# Editing a helical minibinder against cytochrome c

A histidine in the CXXCH heme-attachment motif of cytochrome c from Betaproteobacteria lay at one end of the helical surface addressed by this 85-residue minibinder. All structures and binding changes came from computational prediction, and none was measured in the laboratory.

Target sequence: MRKALLLLTIIAATAGSAETEMSMDLMQNIEDTNKSLSSNIALANKQGAGDDAKELTRMFTEVEAHFVQKGGDARNAVDLAKQSKELSAEIASLVSTGKFEPATEAATTLSRTCRTCHTFYKKE

Starting binder sequence: SDDDEAELNELRKRYFGLLEELYDFMWQYGDNPKASGALEDADEALDDASDAVRKNADGSDLDELESKLDDFESALEDVEDAAAN

A model of the two together, with the target as the first chain:
Amino acid sequence: MRKALLLLTIIAATAGSAETEMSMDLMQNIEDTNKSLSSNIALANKQGAGDDAKELTRMFTEVEAHFVQKGGDARNAVDLAKQSKELSAEIASLVSTGKFEPATEAATTLSRTCRTCHTFYKKE
Amino acid sequence: SDDDEAELNELRKRYFGLLEELYDFMWQYGDNPKASGALEDADEALDDASDAVRKNADGSDLDELESKLDDFESALEDVEDAAAN
């Protein structure tokens, strides 16, 4: 009987893990794309960096929408997602015109913003 | 010179490699209270390394740039040590 109760508890935790897994998939994709962006900026790869920056902009738009829908104490997360979206759009513009030194600075700032956003997202 | 330009390119690649490692540690250890202080220290070392990359974009002081990258790498090692203990 006690083993059956533990199994039911594990099932409930698995359901909660599935919800967390869906949210973690978006954050994992952001991390992977940010790594690709940094590598492409270092290589001065206009096409790759531009594509990565546009994808980040789209994903941060989704993050922003998530926290707007959540409401309440999520205002700081909305502002950080908006900041990240604006930074990634700026990077796209900078790399399209060959301005990789300012793009490096913007990518560094984006990294700091991602760390702050990740900390808030995990508190959710 | 060609040698200085090659070294500058290698140091930039190292800088972005370390930045990538910081991203990885942010995702792995960002909610670990044992690593919080070390992550802040790594973030400060990133500021210093970023300043050095900008100041030495023309290759004027590659020893300073390398020194700041060494500091940044050391700060990242401290994150793993803090997370393990």

Each step edited the working design, meaning the best binder so far, and was compared with it. Edited positions belong to the binder, and the residues they contact belong to the target.

## 1. E20S and A57D

Binder E20, in helix 1, rested against target K35, while loop residue A57 grazed E101. With E20S and A57D, the target was predicted to find the binder an essentially unchanged partner. S20 barely reached K35 and D57 lay against E101, suggesting some tolerance at both positions. Neither edit was kept.

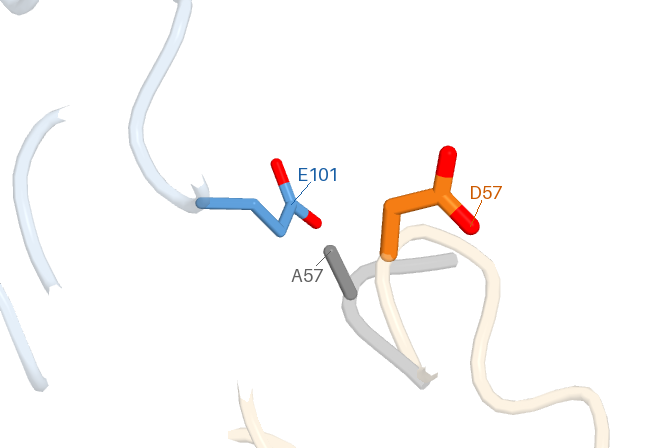
A57D near target E101, with the old binder superposed on the new pose; in close-ups, old side chains are gray, new ones orange and target residues blue. Here and below, any dashes link polar atoms that lie close in one sampled model; the text goes by what most predictions agree on, which may be fewer bonds.

## 2. L39A and A57L

L39A shortened a helix 2 residue that brushed target R115, and A57L enlarged the alanine near E101. The predicted effect was to reduce binding, and both were dropped. The variant could not be placed confidently, leaving the cause unclear.

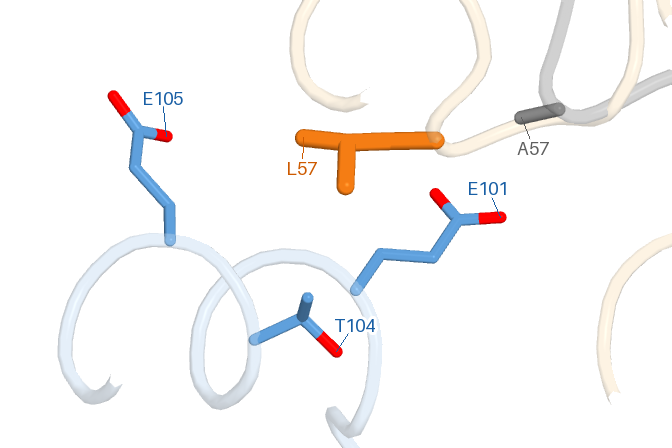
A57L with target E101, T104 and E105.

## 3. M26L and G30E

Binder M26, in helix 1, lay against target C114 and R115 and hydrogen-bonded through its backbone to H118; loop residue G30 skimmed H118 and T119. Carrying M26L and G30E, the modelled complex appeared about as stable as the working design's. Its pose was uncertain, so this was weak evidence of tolerance, and neither edit was adopted.

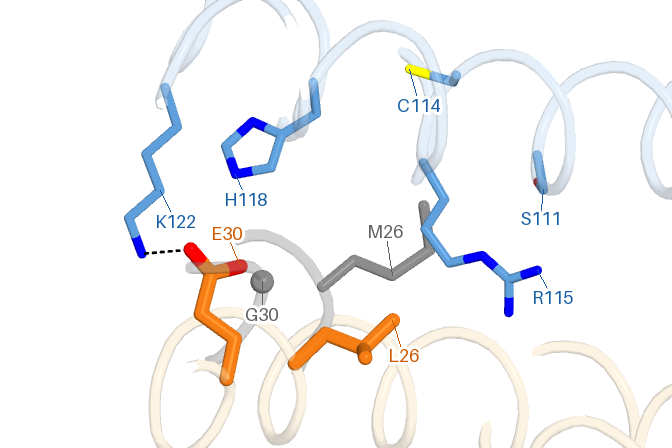
M26L and G30E with target S111, C114, R115, H118 and K122.

## 4. S36F and E40Y

S36F and E40Y placed aromatic rings at two helix 2 positions that had only grazed target R115. Predicted binding went down, and the pair was discarded. No reliable pose emerged, although added bulk or the loss of an acid near the arginine might have contributed.

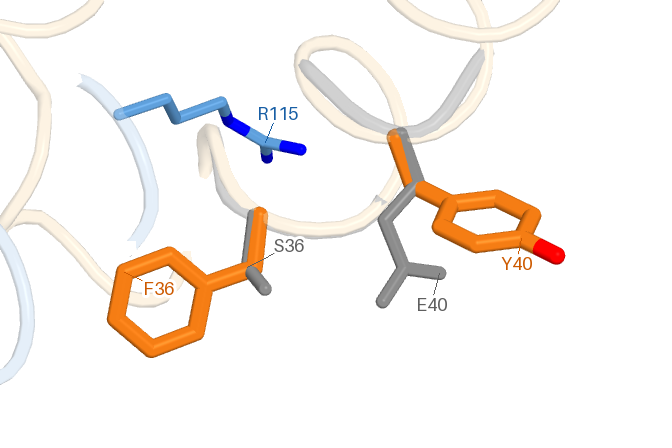
S36F and E40Y near target R115, superposed on the earlier pose.

## 5. N9A and K13M

Binder N9 and K13, both in helix 1, had no steady target contacts. With N9A and K13M, the target was predicted to gain a much tighter partner, and this became the working design.

M13 packed on target S39 and A42, and A9 lightly touched A42 and L43. The pose shifted, bringing binder R12 onto A42, F16 onto A107 and L19 onto T108, while binder D24 lost its salt bridge to K35. Nonpolar side chains probably suited this uncharged patch better, though neither edit was tested alone.

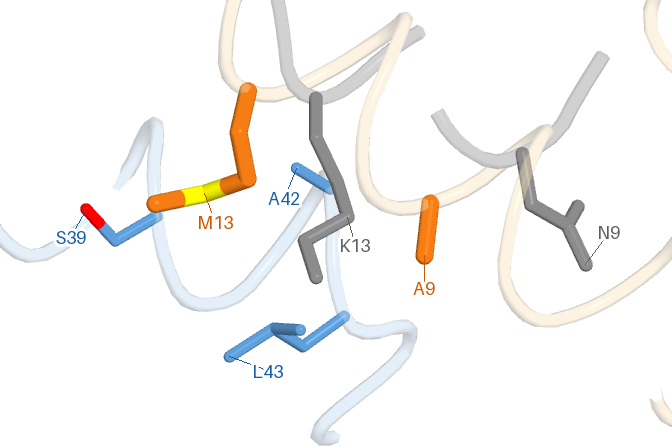
K13M and N9A with target S39, A42 and L43.

## 6. R12D and E20A

In helix 1, R12 now lay on target A42 and E20 formed a salt bridge with K35. R12D and E20A sharply reduced predicted binding and were rejected. No dependable pose was found. The pair removed a salt-bridging acid and reversed a charge on the way to target E101, and either could have mattered.

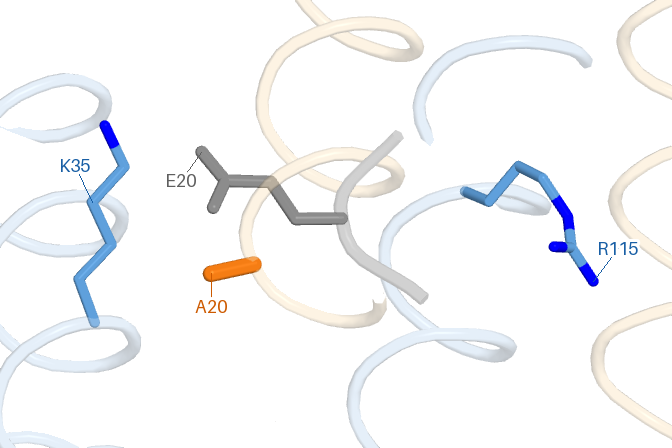
E20A with target K35 and R115.

## 7. L22M and L46I

Binder L22, in helix 1, made no steady target contact, whereas L46, in helix 2, leaned on R112. Carrying L22M and L46I, the modelled complex appeared less stable, so both were set aside. M22 still lacked a partner and I46 still met R112. The contacts did not explain the decline.

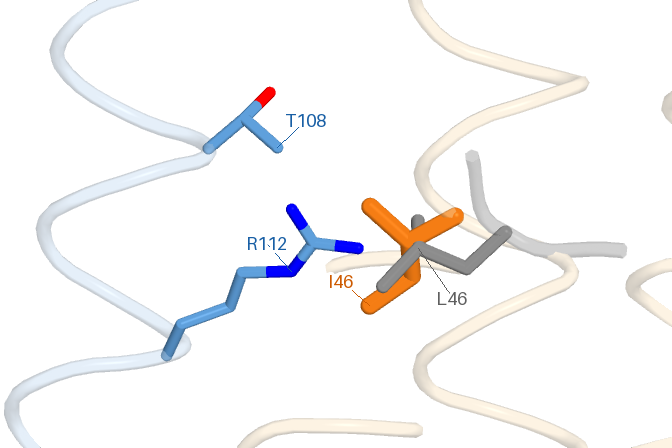
L46I with target T108 and R112.

## 8. M13F and R54K

Binder M13 covered target S39 and A42, and R54, in helix 2, formed a salt bridge with E105. With M13F and R54K, predicted binding fell, and neither was retained. K54 preserved the bridge, while F13 touched A42 and L43 but left S39. The rigid ring may have fitted less well than flexible methionine.

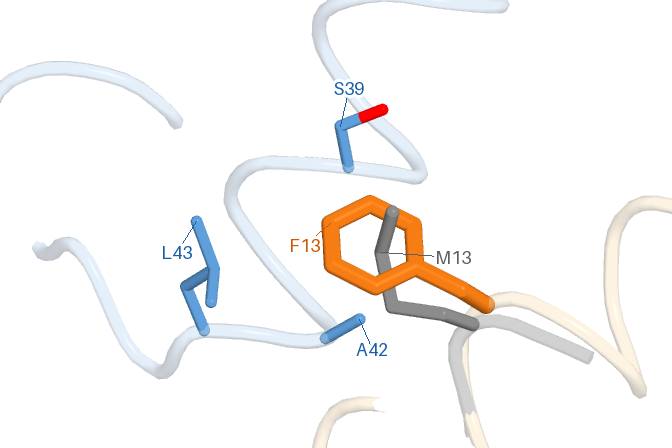
M13F with target S39, A42 and L43.

## 9. R12H and S50D

R12H replaced the arginine resting on target A42, and S50D altered a helix 2 serine that just reached T108. The target was predicted to find this a far looser partner, and the edits were abandoned. The pose was unresolved, but histidine lacks arginine's reach, and aspartate may have been unwelcome near target E105.

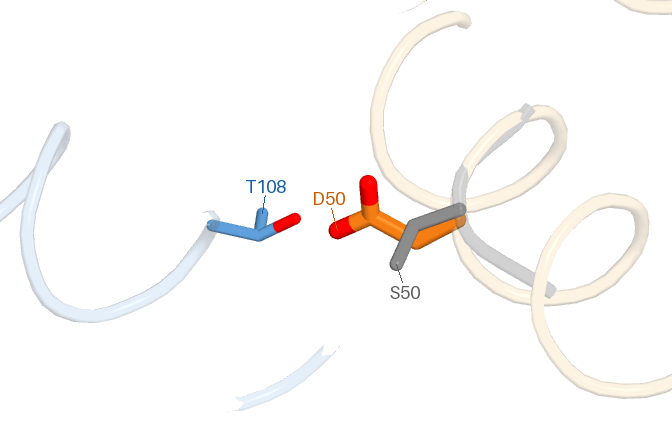
S50D near target T108, superposed on the earlier pose.

## 10. M13F and A57V

M13F, at the contact with target S39 and A42, was next paired with A57V, at the contact with E101. The variant lowered predicted binding and was not kept. Both positions retained their partners, and binder R12 gained a salt bridge to E101, so the contacts offered no explanation. Two declines involving F13 cast suspicion on it without isolating it.

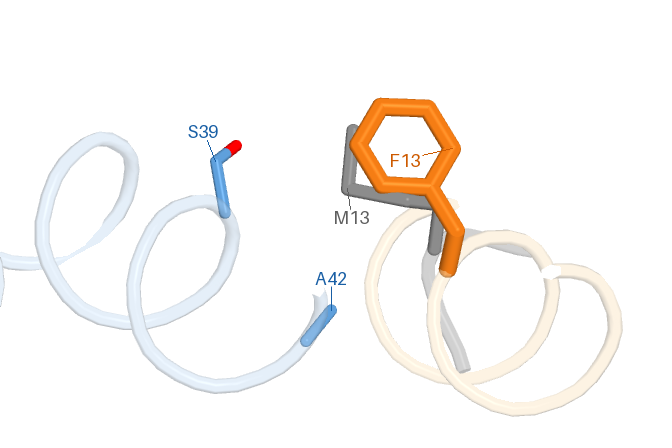
M13F with target S39 and A42.

## 11. L19M and S50L

Binder L19, in helix 1, packed on target T108 and S111, while S50 scarcely met T108. Carrying L19M and S50L, the modelled complex appeared more stable, and it became the working design.

M19 kept the same partners, while L50 spread across T104, E105 and T108. Binder Y15 also reached T104, and R12 hydrogen-bonded to the backbone of A42. Leucine plausibly filled space over the threonine methyl groups that serine had left open, although M19 may have shared in the gain.

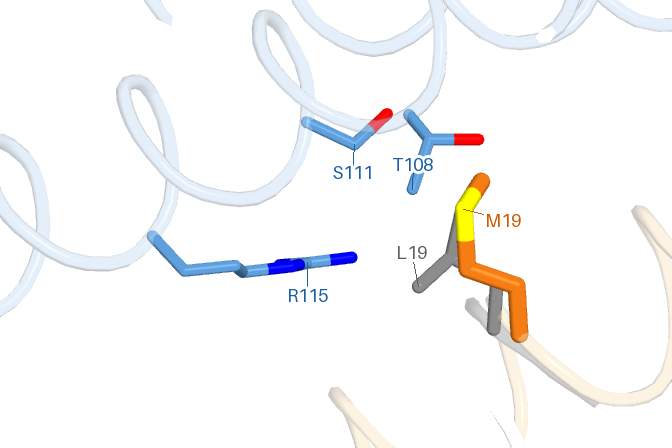
L19M with target T108, S111 and R115.

## 12. F16E and D47L

Binder F16, in helix 1, nestled among target S38, I41, A42, T104 and A107, and D47, in helix 2, formed a salt bridge with R112. With F16E and D47L, predicted binding dropped steeply, and both were rejected. No trustworthy pose remained. Putting a charge into a largely nonpolar pocket and removing a partner for R112 were both plausible costs.

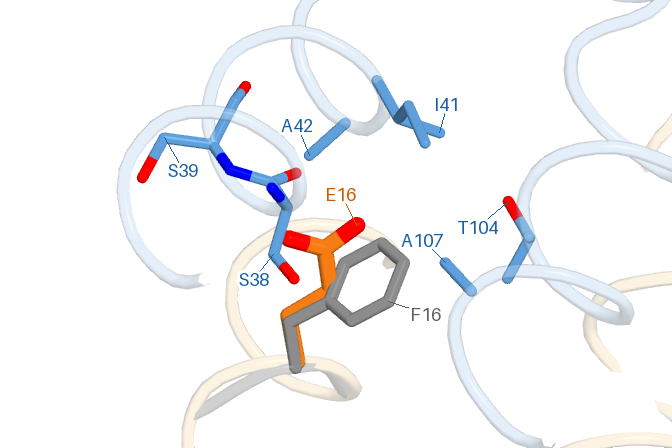
F16E among target S38, S39, I41, A42, T104 and A107, superposed on the earlier pose.

## 13. Y23I and L46V

Binder Y23, in helix 1, lay across target S111, R112 and R115 and hydrogen-bonded to R112; L46 now only brushed T108 and R112. With Y23I and L46V, the target was predicted to find an equivalent partner, and the working design stood. I23 touched only R115, and V46 packed on R112. The tyrosine's hydrogen bond therefore seemed dispensable.

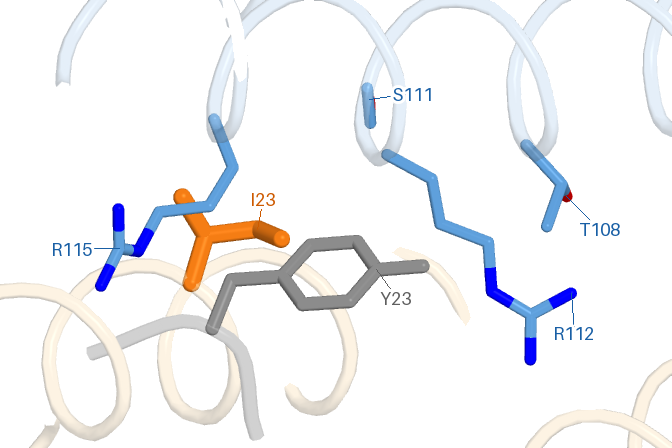
Y23I with target T108, S111, R112 and R115.

## 14. Y23M and R54M

Y23M replaced the same tyrosine, and R54M removed the arginine paired with target E105. The predicted effect was to improve binding, and both edits entered the working design.

M23 maintained packing on S111, R112 and R115, while M54 lay across E101, P102 and E105. Binder E20 exchanged its salt bridge to K35 for a hydrogen bond to S111. Flexible methionines may have conformed well to the proline and the aliphatic stems of the charged residues, but their separate contributions were unknown.

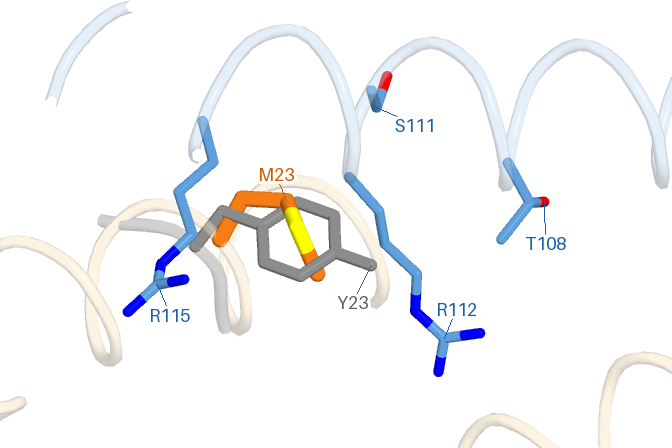
Y23M with target T108, S111, R112 and R115.

## 15. Y15S and F16S

Binder Y15, in helix 1, packed on target T104 and hydrogen-bonded to T108, while F16 occupied the pocket around I41 and A107. Carrying Y15S and F16S, the modelled complex appeared far less stable, and the pair was dropped. The binder had no well-defined placement, probably because two serines could not replace the surface buried by the rings.

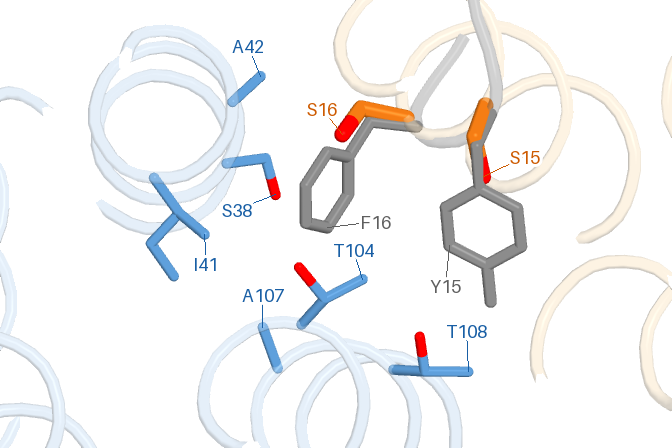
F16S and Y15S with target S38, I41, A42, T104, A107 and T108, superposed on the earlier pose.

## 16. F16H and M23E

F16H altered the pocket residue again, and M23E replaced the methionine spanning target S111, R112 and R115. Predicted binding went down sharply, and neither edit was kept. The pose was uncertain. Histidine may have been too polar for the pocket, and the nearby arginines did not make glutamate enough to rescue the variant.

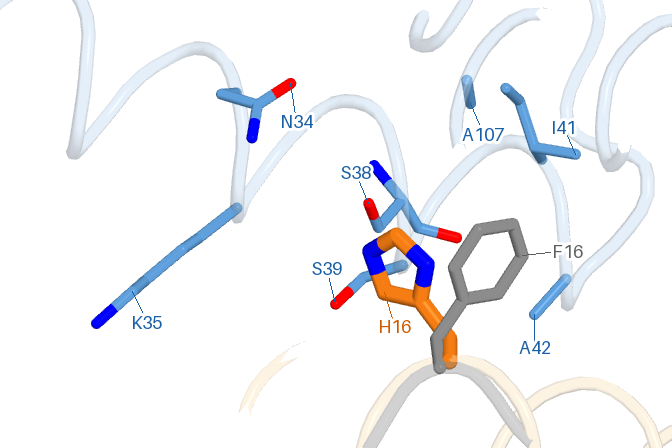
F16H with target N34, K35, S38, S39, I41, A42 and A107, superposed on the earlier pose.

## 17. M54K and A57P

Binder M54 covered target E101, P102 and E105, and A57 rested on E101. With M54K and A57P, the target was predicted to find a comparable partner, so the working design remained. K54 formed a salt bridge with E105, while P57 made no steady contact. The charge pair may have offset the lost packing.

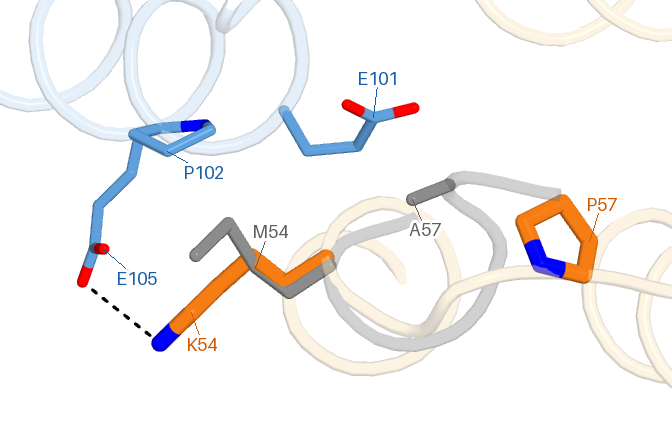
M54K and A57P with target E101, P102 and E105.

## 18. R12T and L46I

Binder R12 packed on target A42, hydrogen-bonded to its backbone and formed a salt bridge with E101; L46 grazed T108 and R112. R12T and L46I greatly reduced predicted binding and were discarded. T12 kept only the packing on A42, while I46 made the same light contacts as leucine. Loss of arginine's polar links was a likely cause, although I46 had also accompanied the decline in step 7.

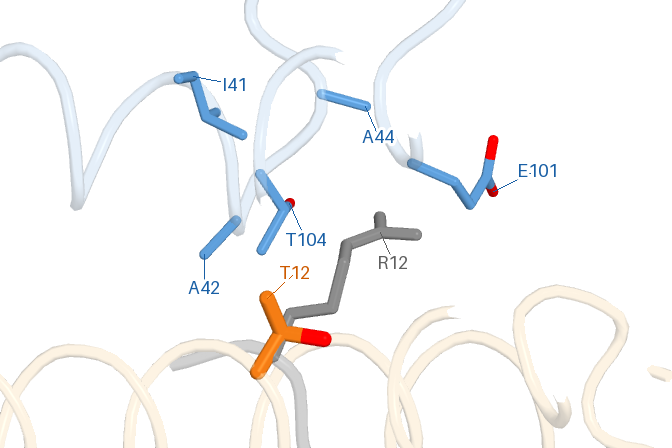
R12T with target I41, A42, A44, E101 and T104.

## 19. L50Y and A57N

Binder L50 spanned target T104, E105 and T108, and A57 touched E101. Carrying L50Y and A57N, the modelled complex appeared much less stable, and both were rejected. N57 hydrogen-bonded to E101, but Y50 lost T104, as did binder Y15 and V53, and the bridge from R12 to E101 disappeared. Tyrosine may have been too bulky, disturbing its neighbors.

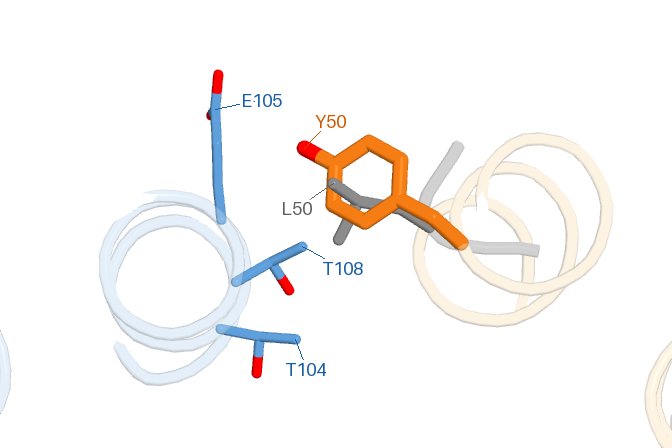
L50Y with target T104, E105 and T108.

## The final design and the target's preferences

The best design came from step 14 and carried N9A, K13M, L19M, Y23M, S50L and R54M. It was predicted to bind far better than the starting binder, with a confidently modelled interface.

Final binder sequence: SDDDEAELAELRMRYFGLMEELMDFMWQYGDNPKASGALEDADEALDDALDAVMKNADGSDLDELESKLDDFESALEDVEDAAAN

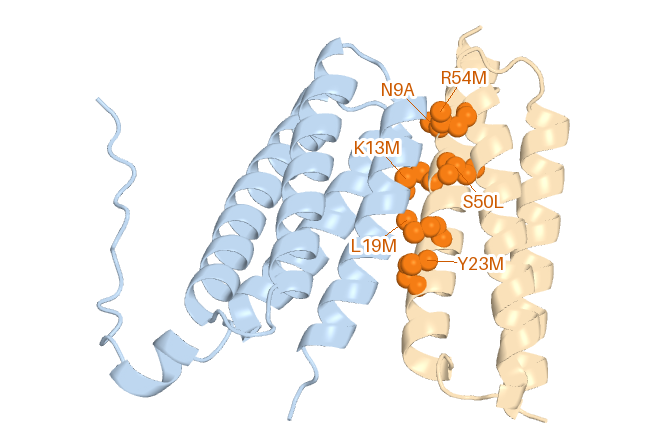
The final complex, with the target pale blue, the binder pale orange and side chains differing from the start shown as orange spheres.

The predictions favored a nonpolar center, with binder F16 in the pocket formed by target S38, I41, A42, T104 and A107, and binder Y15 against T104 and T108. Around it they favored aliphatic side chains: binder M13 over S39 and A42, M19 over T108 and S111, M23 across S111, R112 and R115, and L50 over T104, E105 and T108. Binder position 54 accepted methionine or lysine facing E105.

At the margins, the favored design used binder R12 to link target A42 and E101, binder D43 and D47 to pair with R112, and binder M26 and W27 to cover R115 and H118. Because every edit was made in a pair, the cautions remain inferences. The predictions argued against polar replacements for binder F16, shorter residues in place of R12, phenylalanine at 13, isoleucine at 46, and aspartate or tyrosine at 50.